Side-chain swaps in a nanobody against a putative pterin-4-alpha-carbinolamine dehydratase

The target is a putative pterin-4-alpha-carbinolamine dehydratase from a Nitrososphaerota archaeon: MSVVKLLTKAKIESELKELDGWKLDRDFITKTFEFKTFMAGIRFVNDVAQIAEEEEHHPDIHIRYTTIRLSIQTHSEGGVTEWDIGLARRIENFLHQNPVTMR

The starting nanobody, numbered sequentially rather than by an antibody scheme: QVQLQESGGGLEQAGDSLRLSCAASGLTISINFMGWFRQAPGKEREFVAYIPSGSDITYYTNSVKGRFTISRDNAKNTVYLQMNSLKPEDTAVYYCARITPRTLTDPNDPFAYWGQGTQVTVSS

Co-folded model of the target and the binder:
Amino acid sequence: MSVVKLLTKAKIESELKELDGWKLDRDFITKTFEFKTFMAGIRFVNDVAQIAEEEEHHPDIHIRYTTIRLSIQTHSEGGVTEWDIGLARRIENFLHQNPVTMR
Amino acid sequence: QVQLQESGGGLEQAGDSLRLSCAASGLTISINFMGWFRQAPGKEREFVAYIPSGSDITYYTNSVKGRFTISRDNAKNTVYLQMNSLKPEDTAVYYCARITPRTLTDPNDPFAYWGQGTQVTVSS
């Protein structure tokens, strides 16, 4: 009777075709972002944090200087659900809406 | 300002069909999880259906599975609930919502947005 279901690998791969640079890594979807400056990366992290709060769904965020890696799963389910794909989509939509931020 | 406006409720006979509409403003439905909930008199608000952002896979509570269909029209920024084979126990106020994972178990989710509701009454 669960309304939160783990996605099959085939479904995850299908969804990721529309999300450039996101890939399935074991039980997470992940993407790495490169920035010209450390502070540009930190601003991106803060933007992601705000989106995550609004979605009530949070990624793992790894900061290595100007390289930011996001990894997303639904921890209570132990894998990838539609909610993880949805968070990635929100992040990508933000980036498309804010192209100056990425430069 | 986010606004969700439901319409299409009414009085129906058991076995009839009805389609509810939810027009959204201040919110883009294609990048949000949208859902329908209902509340019968004297009962808690309960989950009915949701549609994930960017996906056509849909999720339903067991009592409506096979009878109700949630869908959306991104061009009209509108979410629908097609209700077939109506039963008296479907009588409730139906609410459209923007939801998060928390909304499914907690109606007090501060990031959920709710419409005003539309009454559906099904007589035997």

All structures and changes in binding described here are computed predictions, not measurements.

Problem. The first mutant carries Y50E and P110F. The binder's Tyr50, in CDR2, rests on target Val3 and Trp83 and hydrogen-bonds to the Val3 backbone, while Pro110, in CDR3, grazes target Glu56. How does it compare with the starting design?

Solution. It is expected to be a far weaker binder, and cannot be placed reliably on the target. Glutamate is probably a poor substitute for a ring between nonpolar side chains, though either swap could be responsible. The starting design remains the incumbent.

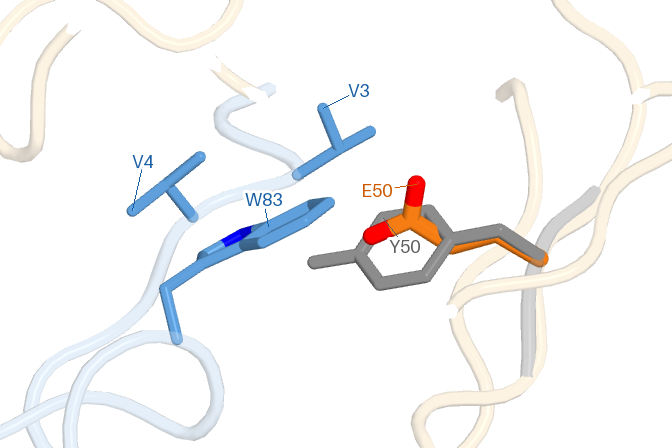
Y50E, overlaid on the earlier pose, with the old side chain gray, the new one orange and target Val3, Val4 and Trp83 blue. The close-ups each come from a single predicted structure, whose polar contacts are dashed; only those that persist from model to model count as bonds in the text.

Problem. In CDR3, Leu104 touches target Trp83, and Phe111 lies across target Glu53, Glu54 and Glu56. What do L104W and F111R do?

Solution. The expectation is a much weaker binder, with no dependable pose. Nearby glutamates might seem to invite arginine, but losing the flat ring, or crowding target Trp83 with tryptophan, may outweigh any attraction.

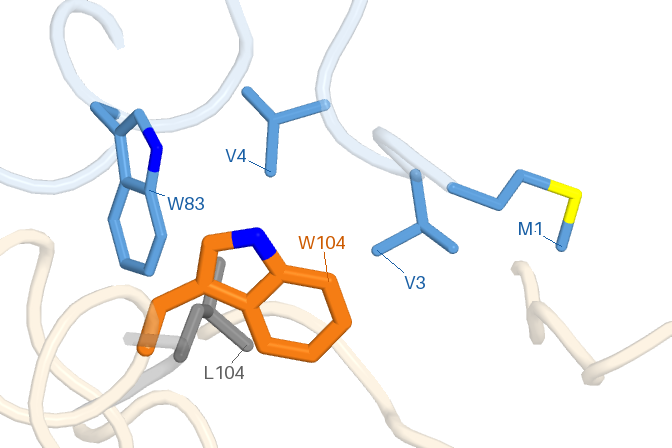
L104W beside target Met1, Val3, Val4 and Trp83.

Problem. Take F33P with G54D. Phe33, in CDR1, covers target Glu82, Trp83 and Gly86, and Gly54, in CDR2, just reaches target Glu15 and Arg89. What follows?

Solution. This mutant is expected to bind far more weakly, and its position is uncertain. Proline cannot supply an aromatic face and restricts the backbone, while aspartate removes glycine's flexibility, so either loop may be disturbed.

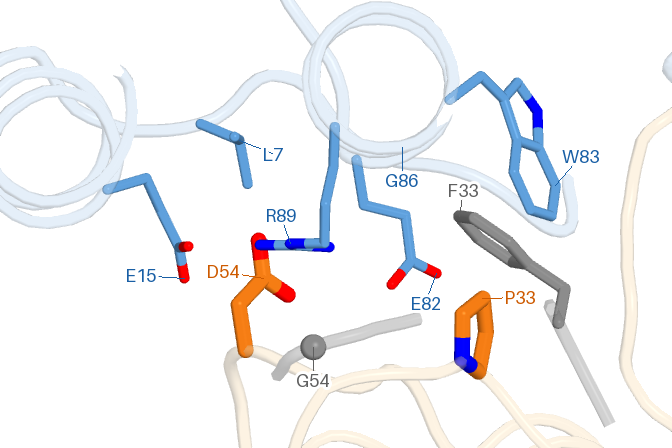
F33P and G54D with target Leu7, Glu15, Glu82, Trp83, Gly86 and Arg89.

Problem. Asn32, in CDR1, brushes target Arg90, and the binder's Phe111 lies on target Glu53, Glu54 and Glu56. How do N32E and F111Q fare?

Solution. Predicted binding is about the same, so the incumbent stays. Glu32 forms a salt bridge with target Arg90 but sits near the like charge of target Glu55. Gln111 holds target Glu54 and Glu56 without Glu53, and the binder's Ile31 leaves Arg90. Gains and losses plausibly cancel.

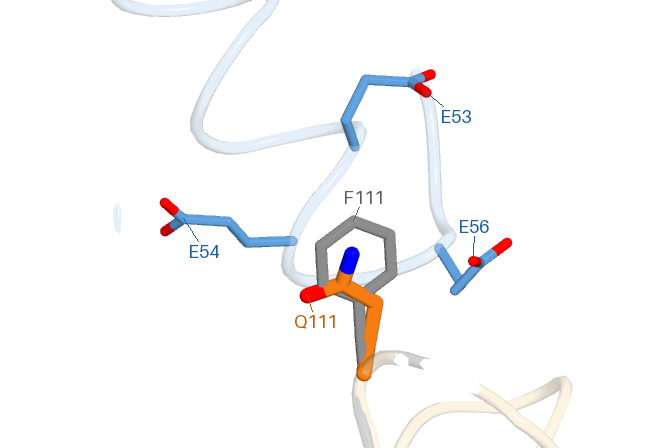
F111Q against target Glu53, Glu54 and Glu56.

Problem. Consider F33K, R102Y and L104W. The binder's Phe33 and Leu104 both meet target Trp83, and Arg102, in CDR3, forms a salt bridge with target Glu56. Which way does binding move?

Solution. A far weaker binder is expected, with no clear placement. The likely trouble is around target Trp83, where one neighbor becomes charged and another grows, but the three effects cannot be separated.

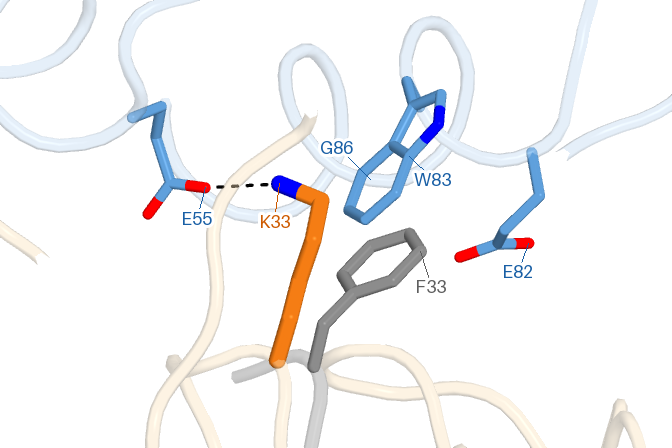
F33K near target Glu55, Glu82, Trp83 and Gly86.

Problem. In CDR2, Tyr50 holds target Val3 and Trp83, and Pro52 leans on target Glu82. In CDR3, Ile99 also meets Trp83. What comes of Y50D, P52G and I99M?

Solution. The mutant is expected to be a much weaker binder, and yields no trustworthy complex. An acid again replaces the tyrosine, perhaps stripping nonpolar cover from the target, although the two more flexible residues may contribute.

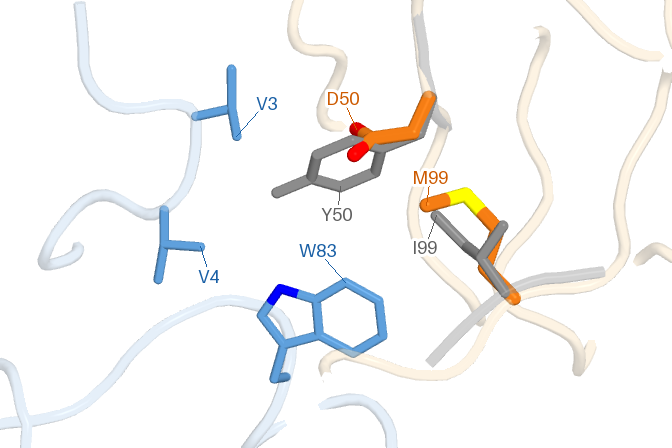
Y50D and I99M, overlaid on the earlier pose, with target Val3, Val4 and Trp83.

Problem. The binder's Asn32 makes only glancing contact with target Arg90, while Arg102 lies against target Glu56 and pairs with its charge. What about N32Y with R102Q?

Solution. This one is expected to be a stronger binder and becomes the incumbent. Tyr32 packs against target Arg90, and Gln102 still touches Glu56 without the salt bridge. New hydrogen bonds join binder Ser55 to target Glu15 and binder Thr100 to target Glu56. Aromatic rings suit arginine's flat end, which may help, but the gain belongs to the pair.

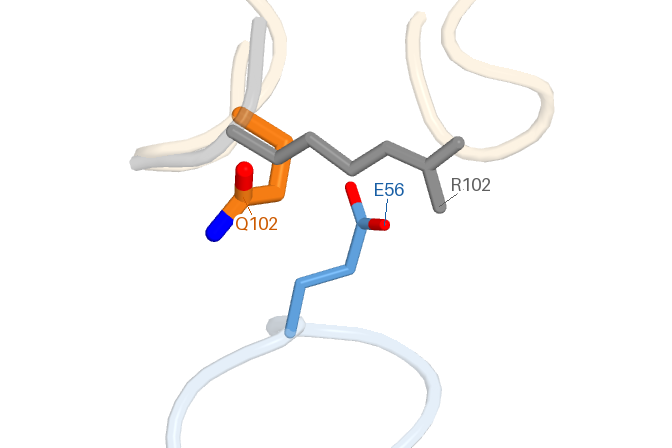
R102Q next to target Glu56.

Problem. Ile31, in CDR1, touches target Arg90 and Asn93, and the binder's Pro52 touches target Glu82. How do I31L and P52A compare with the incumbent?

Solution. Expected binding is essentially unchanged, and neither swap is kept. Leu31 retains only target Asn93, and Ala52 still meets Glu82. The binder's Tyr50 gains a hydrogen bond to Glu82 and cedes its packing against target Val3 to Leu104, while binder Ser55 loses its bonds to target Glu15 and Glu82. It looks like an even trade.

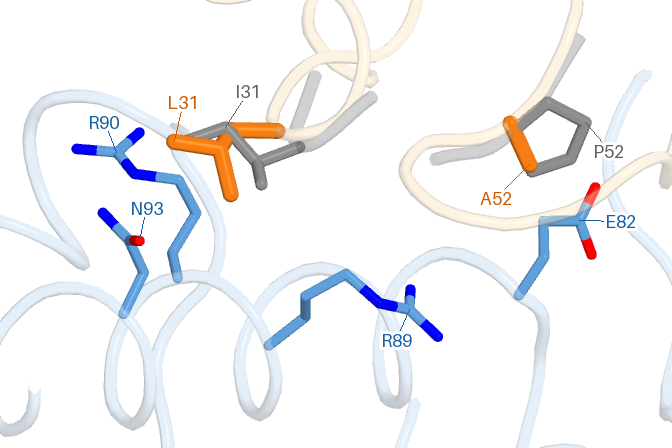
I31L and P52A with target Glu82, Arg89, Arg90 and Asn93.

Problem. Now I31L comes with D106N. The binder's Ile31 rests on target Arg90 and Asn93, while Asp106, in CDR3, has no lasting contact. What happens?

Solution. The mutant is expected to bind about equally well, and the incumbent stands. Leu31 touches target Arg89 and Asn93, and Asn106 stays out of the interface. Exchanging one arginine neighbor for another apparently matters little.

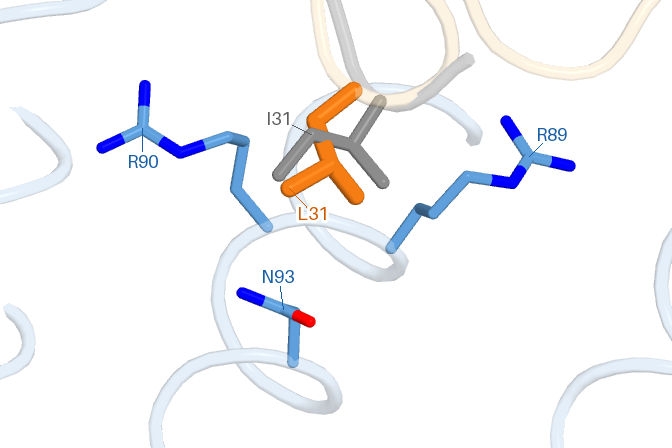
I31L among target Arg89, Arg90 and Asn93.

Problem. In CDR2, Ser53 hydrogen-bonds to target Arg89 through both backbone and side chain, and Tyr59 spans target Val3, Lys5 and Glu82. What is the effect of S53A and Y59G?

Solution. We expect a weaker binder. Ala53 hardly reaches target Arg89, and Gly59 makes no stable contact. The binder's Ile31, Tyr32 and Tyr50 also let go of target Asn93, Arg90 and Trp83, respectively. Fresh contacts with target Val4 and His57 seemingly cannot repay the loss of a hydroxyl and a ring.

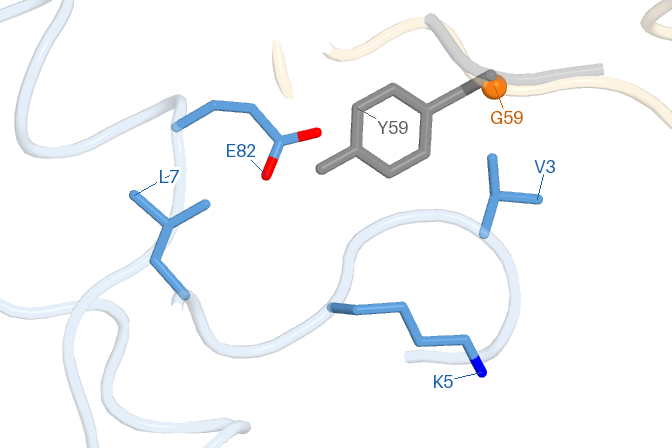
Y59G with target Val3, Lys5, Leu7 and Glu82.

Problem. Suppose the swaps are F33I, T100I and L104I. The binder's Phe33 sits on target Glu82 and Trp83, Thr100 touches target Glu55 and hydrogen-bonds to Glu56, and Leu104 now only skims target Val3 and Trp83. How do three isoleucines fare?

Solution. They are expected to make a far weaker binder, with no settled pose. Isoleucine offers neither phenylalanine's flat face nor threonine's hydroxyl, and either loss could matter.

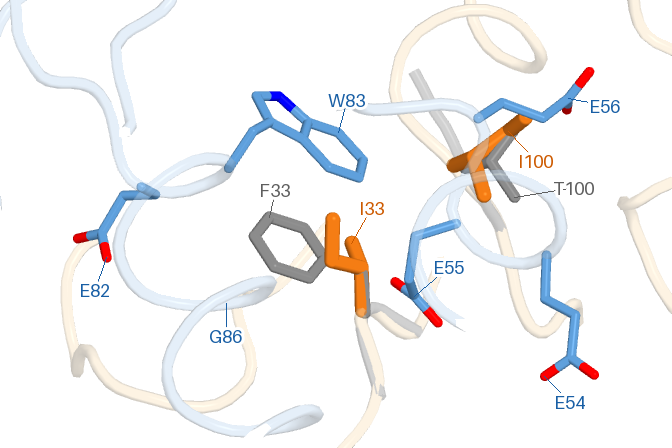
T100I and F33I, overlaid on the earlier pose, with target Glu54, Glu55, Glu56, Glu82, Trp83 and Gly86.

Problem. The binder's Tyr32 lies on target Arg90, and its Tyr50 engages target Val3 and Trp83. What do Y32R and Y50L bring?

Solution. Predicted binding is much weaker, and the complex is too uncertain to read. Arg32 may be repelled by target Arg90, and leucine, though nonpolar, lacks tyrosine's reach and hydrogen-bonding group.

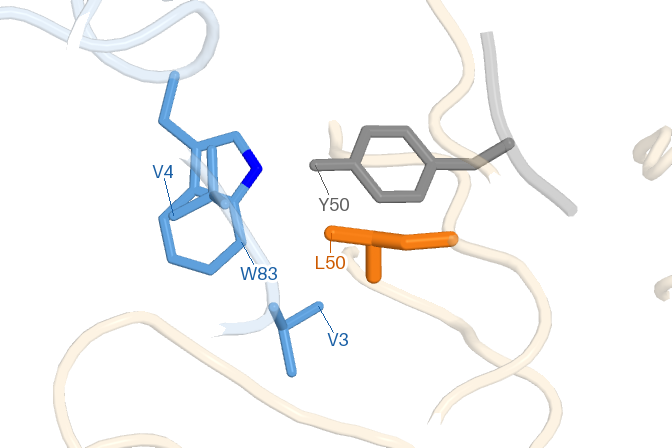
Y50L beside target Val3, Val4 and Trp83.

Problem. The binder's Pro52 touches target Glu82, Ser55 in CDR2 hydrogen-bonds to target Glu15 and Glu82, and Asp109 in CDR3 sits near the like charge of target Glu56. Where do P52N, S55F and D109Y lead?

Solution. The expected result is a far weaker binder, lacking a reliable pose. A bulky ring in place of a small hydroxyl between two glutamates is a plausible cause, and could mask any benefit from removing the repulsion.

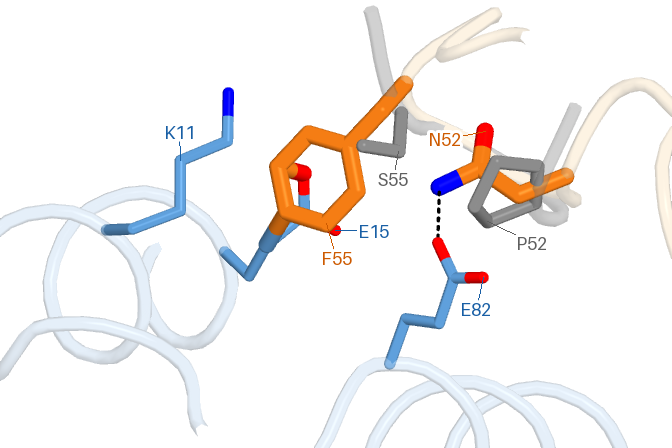
S55F and P52N near target Lys11, Glu15 and Glu82.

Problem. In CDR2, Pro52 meets target Glu82 and Ile57 meets target Lys11. In CDR3, Pro101 rests on target Trp83. What do P52A, I57S and P101R do together?

Solution. The mutant is expected to be a stronger binder, and all three swaps pass into the incumbent. Ala52 keeps target Glu82, and Ser57 hydrogen-bonds to target Lys11 and Glu82. Arg101 stretches over target Val4, Thr74 and Trp83 and bonds to His57. Longer reach at 101 and a polar group among charges at 57 may outweigh contacts lost with target Lys5, Glu15 and Asn93, though no swap is tested alone.

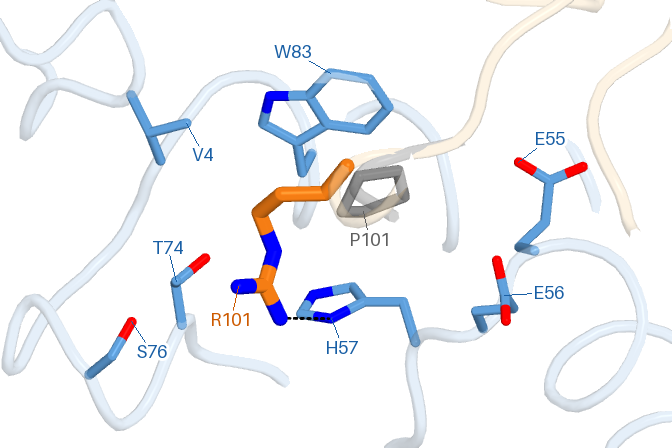
P101R with target Val4, Glu55, Glu56, His57, Thr74, Ser76 and Trp83.

Problem. The binder's Ser55 now only grazes target Glu15 and Glu82. Arg98, in CDR3, bonds to the backbone of target Glu54 and forms a salt bridge with Glu55, close to target Arg90. What of S55D and R98K?

Solution. A much weaker binder is expected, and no convincing pose emerges. Asp55 would bring negative charge toward two target glutamates. Lysine keeps arginine's charge but may be unable to hold both partners at once.

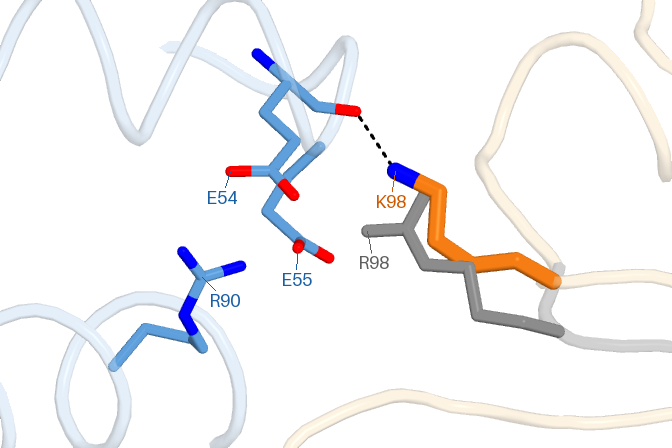
R98K near target Glu54, Glu55 and Arg90.

Problem. The binder's Ser57 bonds to target Lys11 and Glu82, and its Tyr59 lies on target Val3 and Glu82. How do S57M and Y59K turn out?

Solution. Predicted binding stays about level, so the incumbent remains. Met57 spreads over target Leu7, Lys11, Glu15 and Glu82. Lys59 forms a salt bridge with Glu82 and takes over the bond to the target's Val3 backbone from binder Tyr50, which shifts to Glu82. Arg101 loses its bond to target His57. This patch seems to accept more than one arrangement.

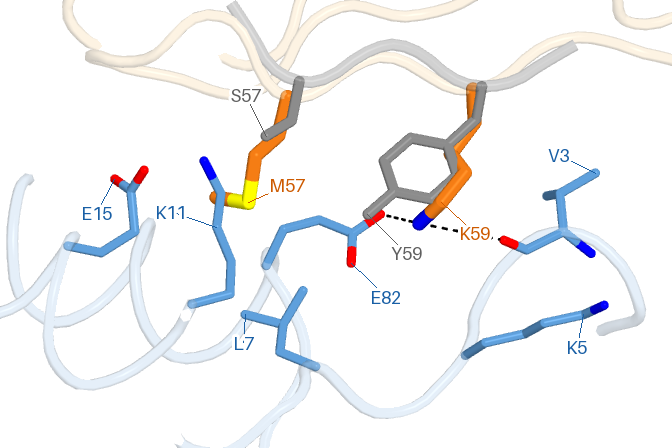
S57M and Y59K with target Val3, Lys5, Leu7, Lys11, Glu15 and Glu82.

Problem. The binder's Tyr32 leans on target Arg90, and its Ile99 on target Trp83. What results from Y32Q and I99E?

Solution. This mutant is expected to be a far weaker binder, with no well-defined placement. Position 32 has already held asparagine and glutamate without such a collapse, so suspicion falls mainly on the charge placed against target Trp83.

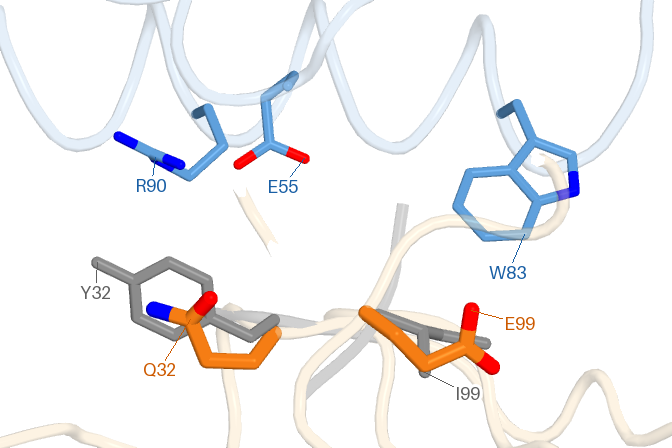
Y32Q and I99E, overlaid on the earlier pose, with target Glu55, Trp83 and Arg90.

Problem. The binder's Ile31 now touches target Arg90, while Asp56, in CDR2, has no persistent contact. What do I31L and D56G give?

Solution. They are expected to give a stronger binder, which becomes the incumbent. Leu31 moves to target Asn93, Gly56 makes no regular contact, and Ser55 regains its bond to target Glu15. Ser57 packs less against target Glu82, and Arg101 loses its bond to target His57. These contacts do not readily explain the gain. Since earlier mutants with I31L show no change, glycine may be easing the loop or removing an unhelpful charge, but that is conjecture.

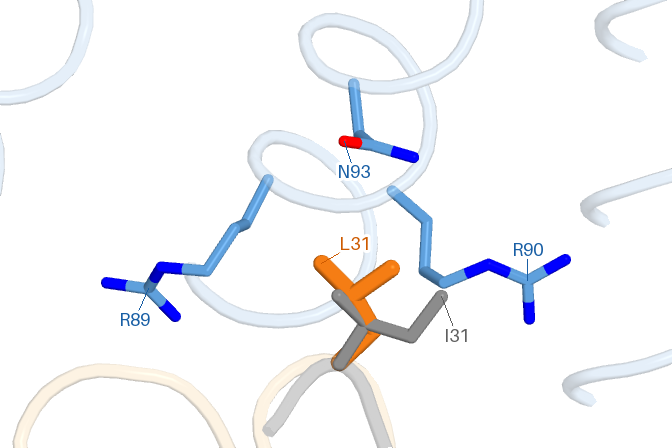
I31L beside target Arg89, Arg90 and Asn93.

The best design overall carries I31L, N32Y, P52A, D56G, I57S, P101R and R102Q. Its interface is confidently modelled, and it is expected to be a far stronger binder than the start.

Its sequence: QVQLQESGGGLEQAGDSLRLSCAASGLTISLYFMGWFRQAPGKEREFVAYIASGSGSTYYTNSVKGRFTISRDNAKNTVYLQMNSLKPEDTAVYYCARITRQTLTDPNDPFAYWGQGTQVTVSS

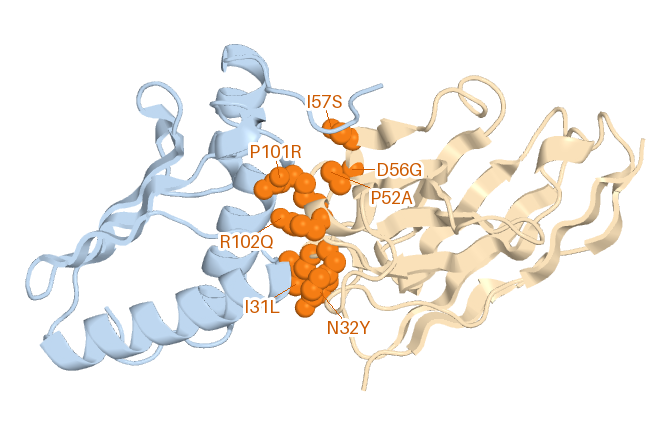
The whole final complex, with the target pale blue, the binder pale orange and side chains that differ from the start as orange spheres.

What, then, does this target want? The predictions favor a nonpolar surround for its Trp83, built from the binder's aromatic Phe33 and Tyr50, aliphatic Ile99 and the long side chain of Arg101. The binder's Phe47, Tyr50 and Tyr59 cover target Val3. Along the target's acidic stretch from Glu53 to Glu56, they favor arginine at binder position 98, a hydroxyl at 100, and neutral Gln102 and Phe111, with glutamine tolerated at 111.

In CDR2, the favored side chains are small: alanine at 52, glycine at 56, and serines at 53, 55 and 57 that bond to target Arg89, Glu15 and Glu82, respectively. In CDR1, Tyr32 and Leu31 lie against target Arg90 and Asn93.

Because every mutant combines swaps, the warnings are inferences. The predictions argue against removing the rings at binder positions 33 and 50, putting acids at 50 or 99, placing bulk or negative charge at 55, enlarging 104 to tryptophan, and trimming 53 and 59 together.